Nanobody design against a Mesorhizobium RNA-binding protein

The nanobody covered a mostly helical surface of an RNA-binding protein from Mesorhizobium. Leucine, phenylalanine, alanine and methionine side chains formed a hydrophobic patch there, bordered by polar and charged residues.

Target sequence: MSLSRCRGVYWPADLNMLQRVFERLCTERRLAKKDRDQRDRLAMEVFQVFDDGTKDEAELLRAISKRRQA

Starting nanobody: EVKLVESGGGLVQPGGSLRLSCAASGGVFRLYAMGWYRQTPGKQRDLVADISSSGSTNYGDSVKGRFTISRDNTKNTVYLQMNSLKPEDTAVYYCARGSGFLLSGDPDDVDYWGQGTQVTVSS

The predicted pose of the binder on its target:
């Protein structure tokens, strides 16, 4: 069921938070706008972790940053 | 690779209507803001309308009340219903996928452009 939760039914406040998380992770990983494939993969990862139950901004950042290190 | 294909452009008389469609393939469509921009010769691409993945919308001042943007995430398609068309609406219309999830309206925040479809409003 990969990406099954990315059907575009999100509250505006959640999108704002997901955007902040995505932008911060792009900055930390030095992903420029030209790095489109890597940015798309990161966007999918952010939404997947959110859809799996991690709804808090700080927890999302920590979870996805630690997965990179692991 | 994301590919955006516009259709529905053409020649129409003032006061007429057209419906533009943009089919997206490749990449992840449903997460990103989508939009329509237009360009006349010698000018920059201007926002016509954009729509977020949650369905929030924004419109350029000159088209408010006449144009309606919508999206169908199950078909990976964005639409622009254009009513009450005027000669000043004549332009090449471009479908765009934004670089983020929120409305921007800035062409510099567009990741992918379609090839464009000509809309000509003339008697």
């Amino acid at each position: 069921m990969s990406l099954s939760r990315c059907r575009g039914v999100y509250w505006p406040a959640d999108l704002n938070m997901l955007q902040r998380v995505f932008e911060r992770l792009c900055t930390e990983r030095r992903l420029a706008k030209k790095d489109r494939d890597q940015r798309d993969r990161l966007a999918m990862e952010v939404f997947q972790v959110f859809d799996d139950g991690t709804k808090d901004e700080a927890e999302l950042l920590r979870a996805i940053s630690k997965r990179r290190q692991a | 690779e994301v590919k955006l294909v516009e259709s529905g452009g053409g020649l129409v008389q003032p006061g007429g209507s057209l419906r533009l469609s943009c089919a997206a393939s490749g990449g992840v469509f449903r997460l990103y803001a989508m939009g329509w921009y237009r360009q006349t010769p010698g000018k920059q691409r201007d926002l016509v309308a954009d729509i977020s993945s949650s369905g929030s919308t924004n419109y350029g001042d000159s088209v408010k009340g006449r144009f309606t943007i919508s999206r169908d995430n199950t078909k990976n398609t964005v639409y622009l219903q254009m009513n009450s068309l005027k000669p000043e609406d004549t332009a090449v219309y471009y479908c765009a996928r934004g670089s983020g999830f929120l409305l921007s309206g800035d062409p510099d925040d567009v990741d992918y452009w379609g090839q464009g479809t000509q809309v000509t409003v003339s008697s």

In the starting design, F101 and L102 of the binder's CDR3 lay against the target helix running through L15 and F22, with F101 also reaching target A43 and F47. From CDR1, V28 met target M44, and L31 covered target A43, M44 and F47. Target D40 took a hydrogen bond from binder Y32 and a salt bridge from binder R97. Binder D109 paired with target K33, while binder D111 and Y112 met target R36.

Every structure and binding effect described here was computed rather than measured. Numbering is sequential along each chain and follows no antibody scheme. All mutations were in the binder, and each variant was made from and compared with the baseline, the best design up to that point.

1. D111G, in CDR3, reduced predicted binding. The backbone of D111 had hydrogen-bonded to target R36, whereas glycine only grazed target K33. Since glycine has the same backbone groups, its flexibility may have let the loop shift. A new backbone hydrogen bond between binder S99 and target R39 did not compensate.

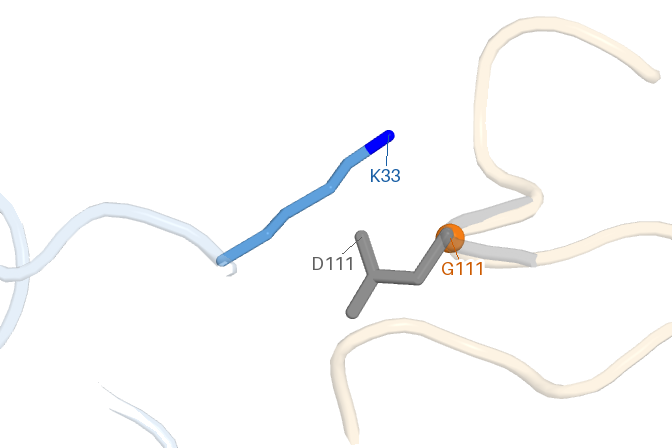
D111G near target K33, with the old binder laid onto the new pose, the old side chain in gray, the new residue in orange and the target in blue. The close-ups each come from a single predicted structure, whose polar contacts are dashed; only those that persist from model to model count as bonds in the text.

2. F101M, in CDR3, greatly reduced predicted binding. The phenylalanine had nestled among target L18, Q19, F22, A43 and F47, with a backbone hydrogen bond to Q19. The variant could not be placed reliably, suggesting that a flexible hydrophobic chain was a poor substitute for the broad ring.

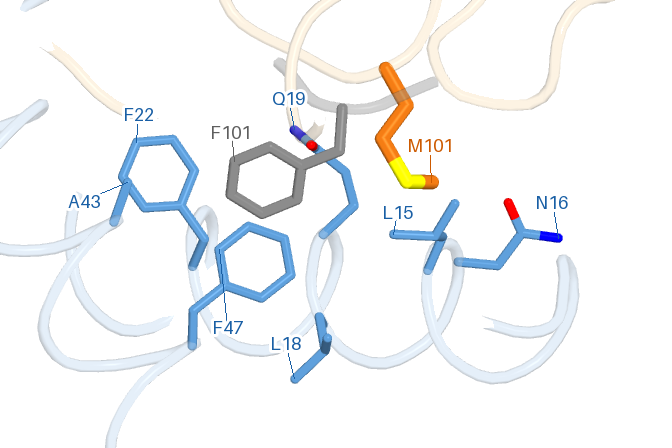
F101M with target L18, Q19, F22, A43 and F47.

3. With L102G, in CDR3, predicted binding was sharply reduced. Leucine had rested against target L15, N16 and Q19, while glycine kept only a glancing contact with Q19. Removing the side chain probably uncovered this stretch of helix.

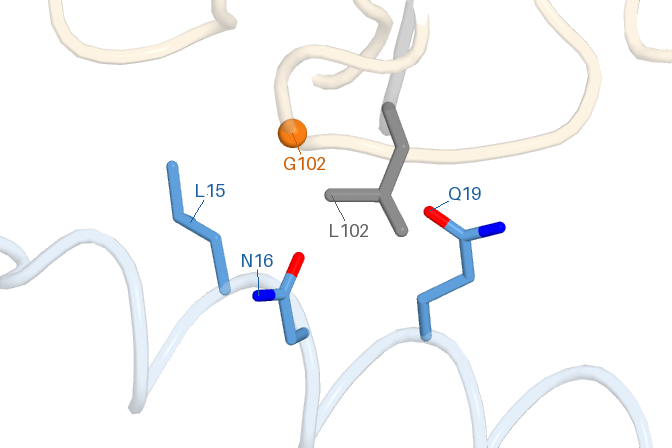
L102G beside target L15, N16 and Q19.

4. Y32H in CDR1, with S99E and D111R in CDR3, greatly reduced predicted binding. Binder Y32 had hydrogen-bonded to target D40, binder S99 had skimmed target F22, K33 and R39, and the D111 backbone had bonded to target R36. No dependable pose emerged. Arginine may have been repelled by this basic edge, but its effect was not isolated.

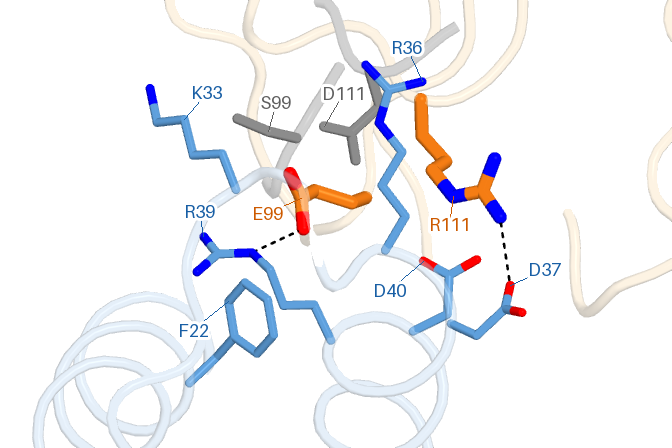
S99E and D111R with target F22, K33, R36, D37, R39 and D40.

5. R97A, at the base of CDR3, left predicted binding much reduced. Arginine had formed a salt bridge with target D40, which a small, neutral alanine cannot do. The modelled complex became uncertain, consistent with that charge pair helping to anchor the binder.

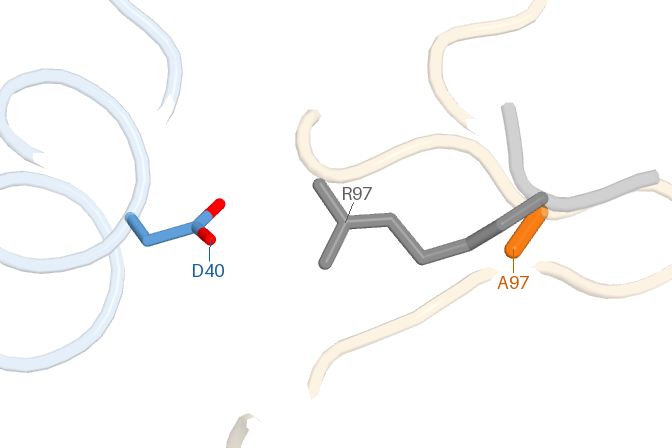
R97A and target D40.

6. Combining V28S in CDR1, S54T in CDR2 and L102G in CDR3 strongly reduced predicted binding. The valine had covered target M44, the serine had brushed target G8, Y10, P12 and L15, and the leucine had lain along target L15, N16 and Q19. The new arrangement was uncertain. L102G had been costly alone, so little could be inferred about its companions.

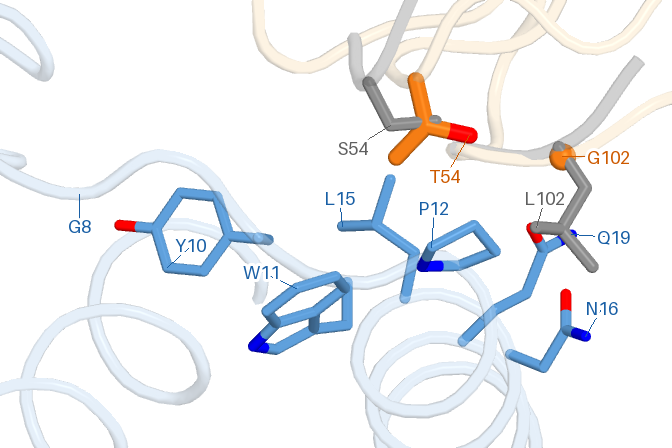
S54T and L102G with target Y10, W11, P12, L15, N16 and Q19.

7. V28P, in CDR1, improved predicted binding. Proline kept valine's contact with target M44 and also leaned against target D40. Its compact ring may have fitted the helix more closely while restraining the loop. V28P was carried forward in the new baseline.

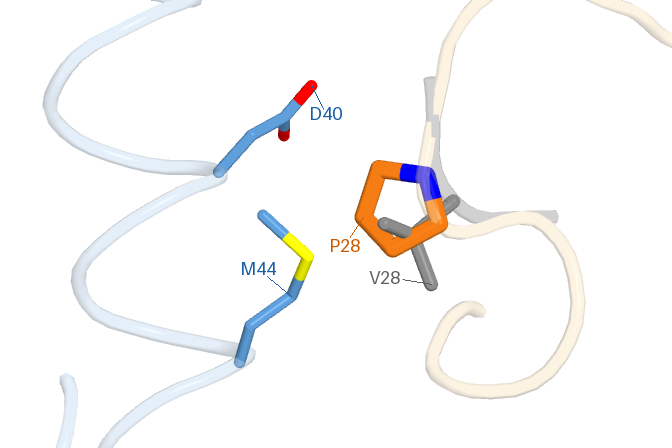
V28P beside target D40 and M44.

8. S99Y, in CDR3, greatly reduced predicted binding. Serine had made only faint contacts, whereas tyrosine pressed against target K33. Binder S54 gained target V9 and Y10, and binder D111 formed a salt bridge with target R36. However, binder P28, R97 and L102 lost their respective contacts with target M44, D40 and Q19, suggesting that the bulky ring displaced the binder.

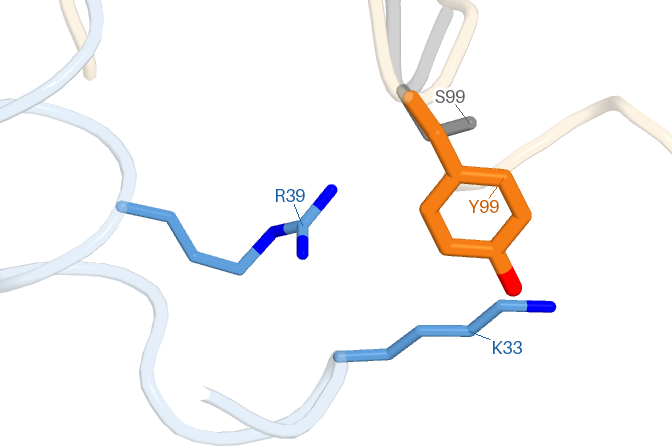
S99Y with target K33 and R39.

9. After G100V, in CDR3, predicted binding was severely reduced. Glycine had scarcely reached target Q19, and the valine variant had no trustworthy pose. A branched side chain may have crowded the site or distorted the turn presenting binder F101.

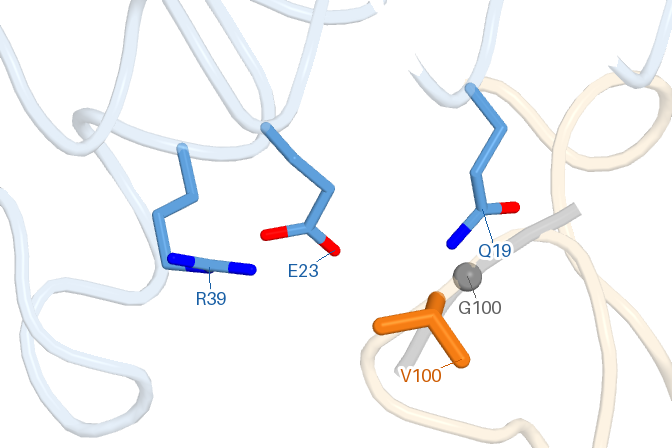
G100V with target Q19, E23 and R39.

10. L102G, now on the baseline containing P28, reduced predicted binding. Leucine's contacts with target L15, N16 and Q19 dwindled to a light touch on L15, and binder D109 lost its salt bridge to target K33. The penalty was smaller than before, but again pointed to a need for side-chain bulk here.

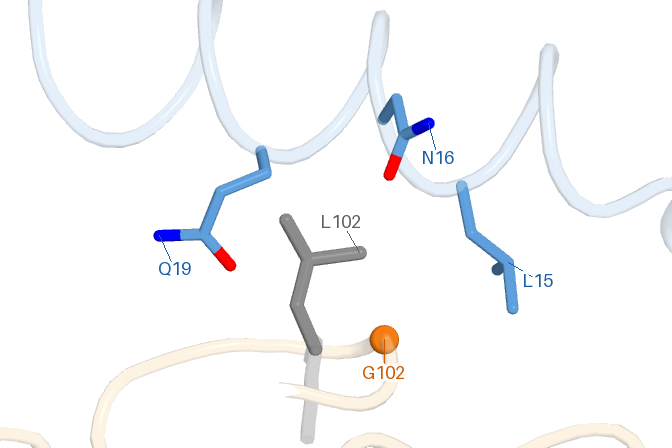
L102G alongside target L15, N16 and Q19.

11. Together, L31Y in CDR1, S53A in CDR2 and S99G in CDR3 reduced predicted binding. Tyrosine retained leucine's contacts with target A43, M44 and F47. Binder A53 and F101 settled against target L15, and the G99 backbone hydrogen-bonded to target R39. These gains were apparently outweighed as binder R97, D109 and D111 lost their polar links to target D40, K33 and R36, respectively.

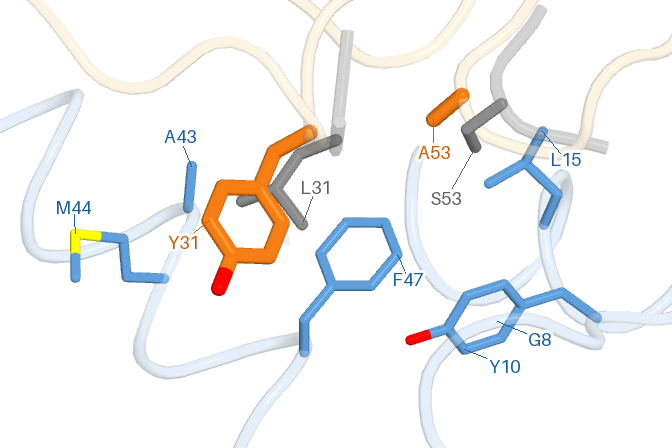
L31Y and S53A with target G8, Y10, L15, A43, M44 and F47.

12. F101L markedly reduced predicted binding. Leucine kept target L18, Q19 and F47, including the backbone hydrogen bond, and added L15, but it no longer reached F22 or A43. Binder S99 gained a backbone hydrogen bond to target R39. As with methionine, hydrophobicity seemed insufficient without the ring's size and shape.

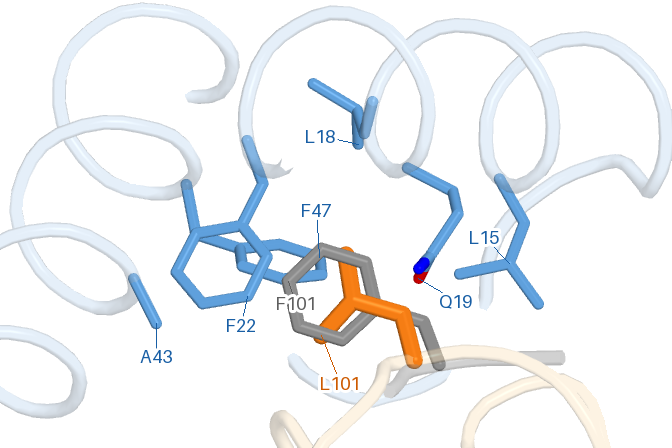
F101L among target L15, L18, Q19, F22, A43 and F47.

13. P28V and R30S in CDR1, with S56T in CDR2, greatly reduced predicted binding. The restored valine touched target D40 but not M44, and positions 30 and 56 lost their marginal contacts. Despite new contacts from binder Y32, S54 and S99, the salt bridges to target D40 and K33 disappeared, and binder L102 left target Q19. Reversing the proline mutation plausibly contributed, though its share was unknown.

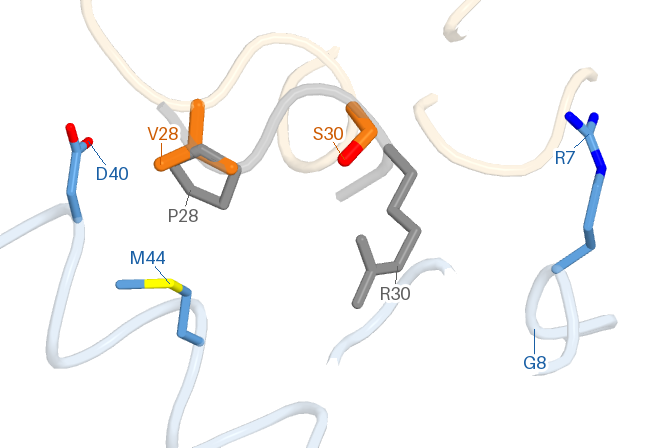
P28V and R30S with target R7, G8, D40 and M44.

14. L31Y and S99G, this time with S52T in CDR2, improved predicted binding. Tyrosine lay against target M44 and F47, giving up leucine's contact with A43. Threonine, like serine, only skimmed target L15, and glycine grazed target F22 and R39, while binder S54 gained target P12. Unlike variant 11, which had S53A instead of S52T, this combination preserved the polar links. No single mutation could be credited, and all three entered the baseline.

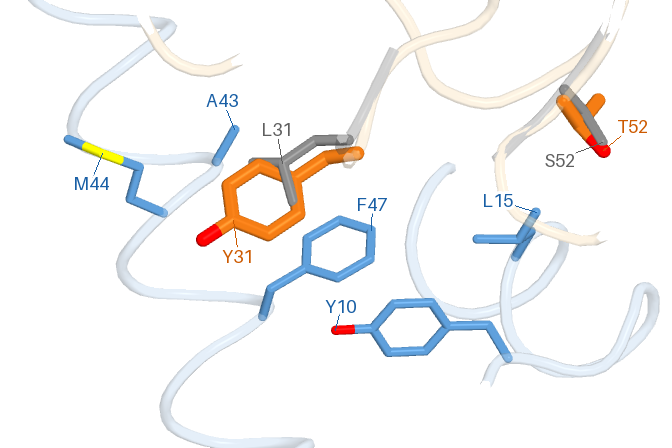
L31Y and S52T with target Y10, L15, A43, M44 and F47.

15. With S54M, in CDR2, predicted binding was greatly reduced. Serine had fitted against target W11, P12 and L15, whereas methionine reached target L15, F47 and F50. Binder T52 and F101 gained contacts, but the links from binder P28, R97 and D111 to target M44, D40 and R36 broke. The longer chain may have shifted the whole binder.

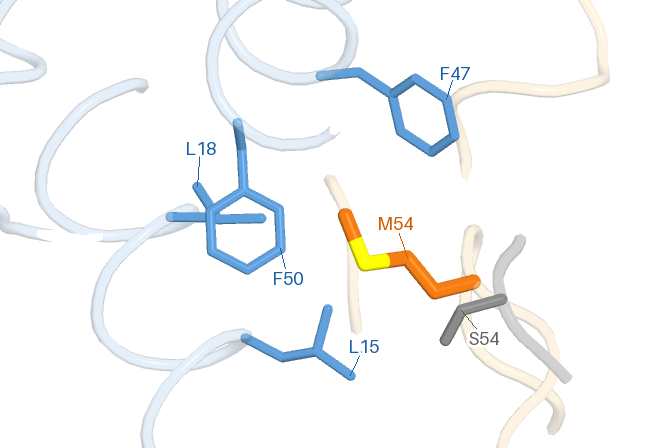
S54M with target L15, L18, F47 and F50, the old binder laid onto the new pose.

16. L102D reduced predicted binding. Aspartate hydrogen-bonded to target N16 but gave up leucine's broader coverage of target L15, N16 and Q19. The new bond probably could not repay the lost nonpolar contact.

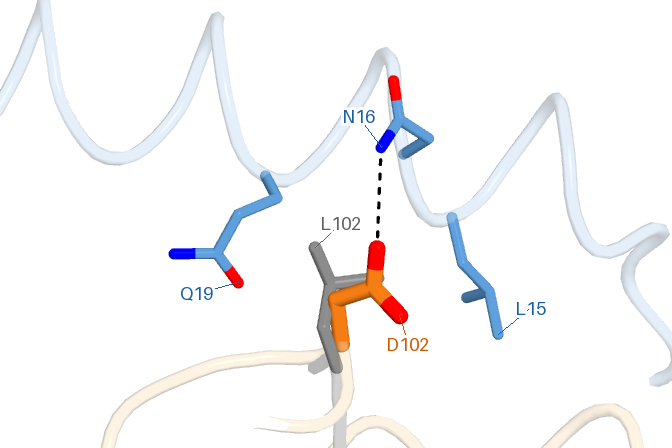
L102D beside target L15, N16 and Q19.

17. Y32N, in CDR1, led to reduced predicted binding. Tyrosine had hydrogen-bonded to target D40, while asparagine, presumably too short, made no lasting contact. CDR2 gained contacts with target Y10 and L15, but binder S54 left target P12, and binder F101 no longer nestled against target Q19.

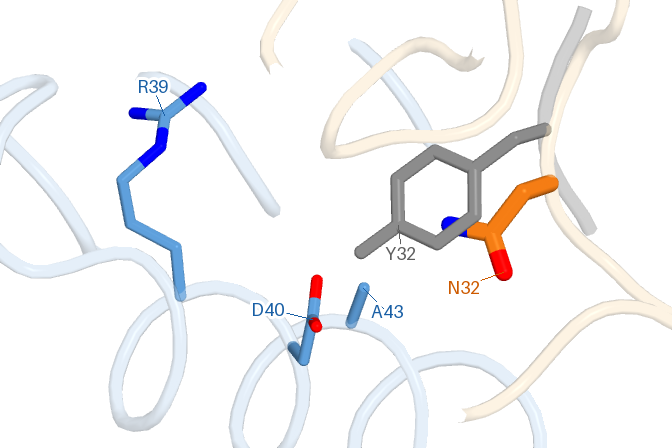
Y32N with target R39, D40 and A43.

18. S54G sharply reduced predicted binding. Serine's close fit against target W11, P12 and L15 became fleeting contact with target G8, V9, Y10 and L15. Binder T52 and G99 gained contacts, but binder P28 and R97 parted from target M44 and D40. Methionine had broken the same links, suggesting that serine's size helped position the binder.

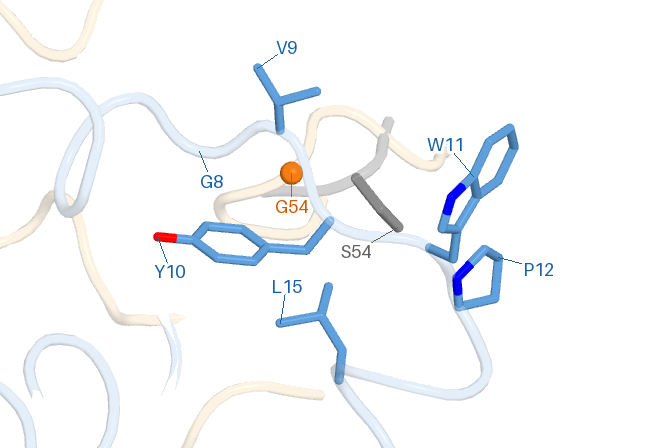
S54G with target G8, V9, Y10, W11, P12 and L15.

19. F29H, in CDR1, improved predicted binding. Neither residue made sustained contact with the target, but binder Y32 now rested against target D40 and A43. The more polar ring may have adjusted CDR1 indirectly, although the contacts did not establish how. F29H was kept.

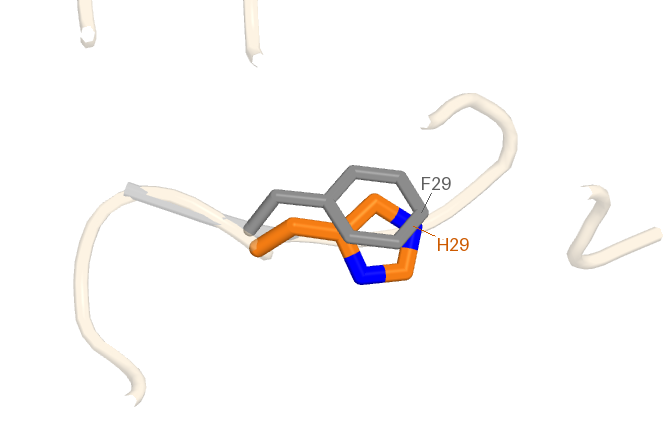
F29H, with no target residue close enough to be drawn.

Variant 19 was the best design overall. It carried V28P, F29H, L31Y, S52T and S99G, its interface was modelled with confidence, and its predicted binding was greatly improved over the starting nanobody.

Final nanobody: EVKLVESGGGLVQPGGSLRLSCAASGGPHRYYAMGWYRQTPGKQRDLVADITSSGSTNYGDSVKGRFTISRDNTKNTVYLQMNSLKPEDTAVYYCARGGGFLLSGDPDDVDYWGQGTQVTVSS

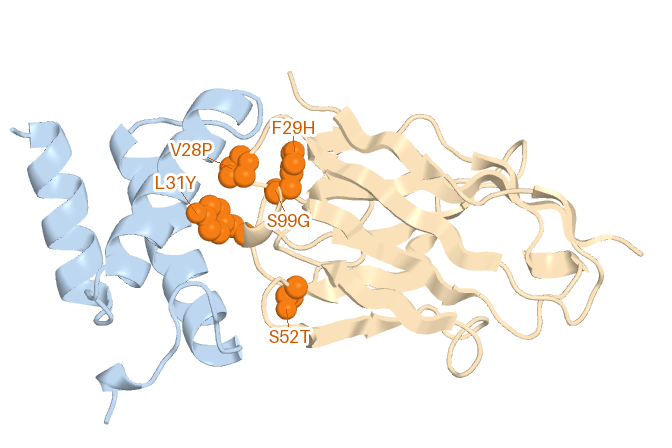
The final complex, with the target in pale blue, the binder in pale orange and the side chains that differ from the start as orange spheres.

Against this target, the predictions favored a hydrophobic center held by polar contacts at its edge. At the center, they preferred the aromatic ring of binder F101 among target L18, Q19, F22, A43 and F47, with nonpolar L102 covering target L15, N16 and Q19. At the edge, they favored binder R97 and Y32 engaging target D40, and retained binder D109 opposite target K33 and binder D111 and Y112 at target R36. In CDR1, proline at 28 and histidine at 29 each helped, whereas Y31 was supported only in combination with T52 and G99. Serine was preferred at binder position 54, against target W11, P12 and L15.

The predictions argued against methionine or leucine at binder position 101, glycine or aspartate at 102, bulk at 99 or 100, methionine or glycine at 54, and shortening Y32, R97 or D111. New contacts were consistently a poor trade when the salt bridge between binder R97 and target D40 was lost.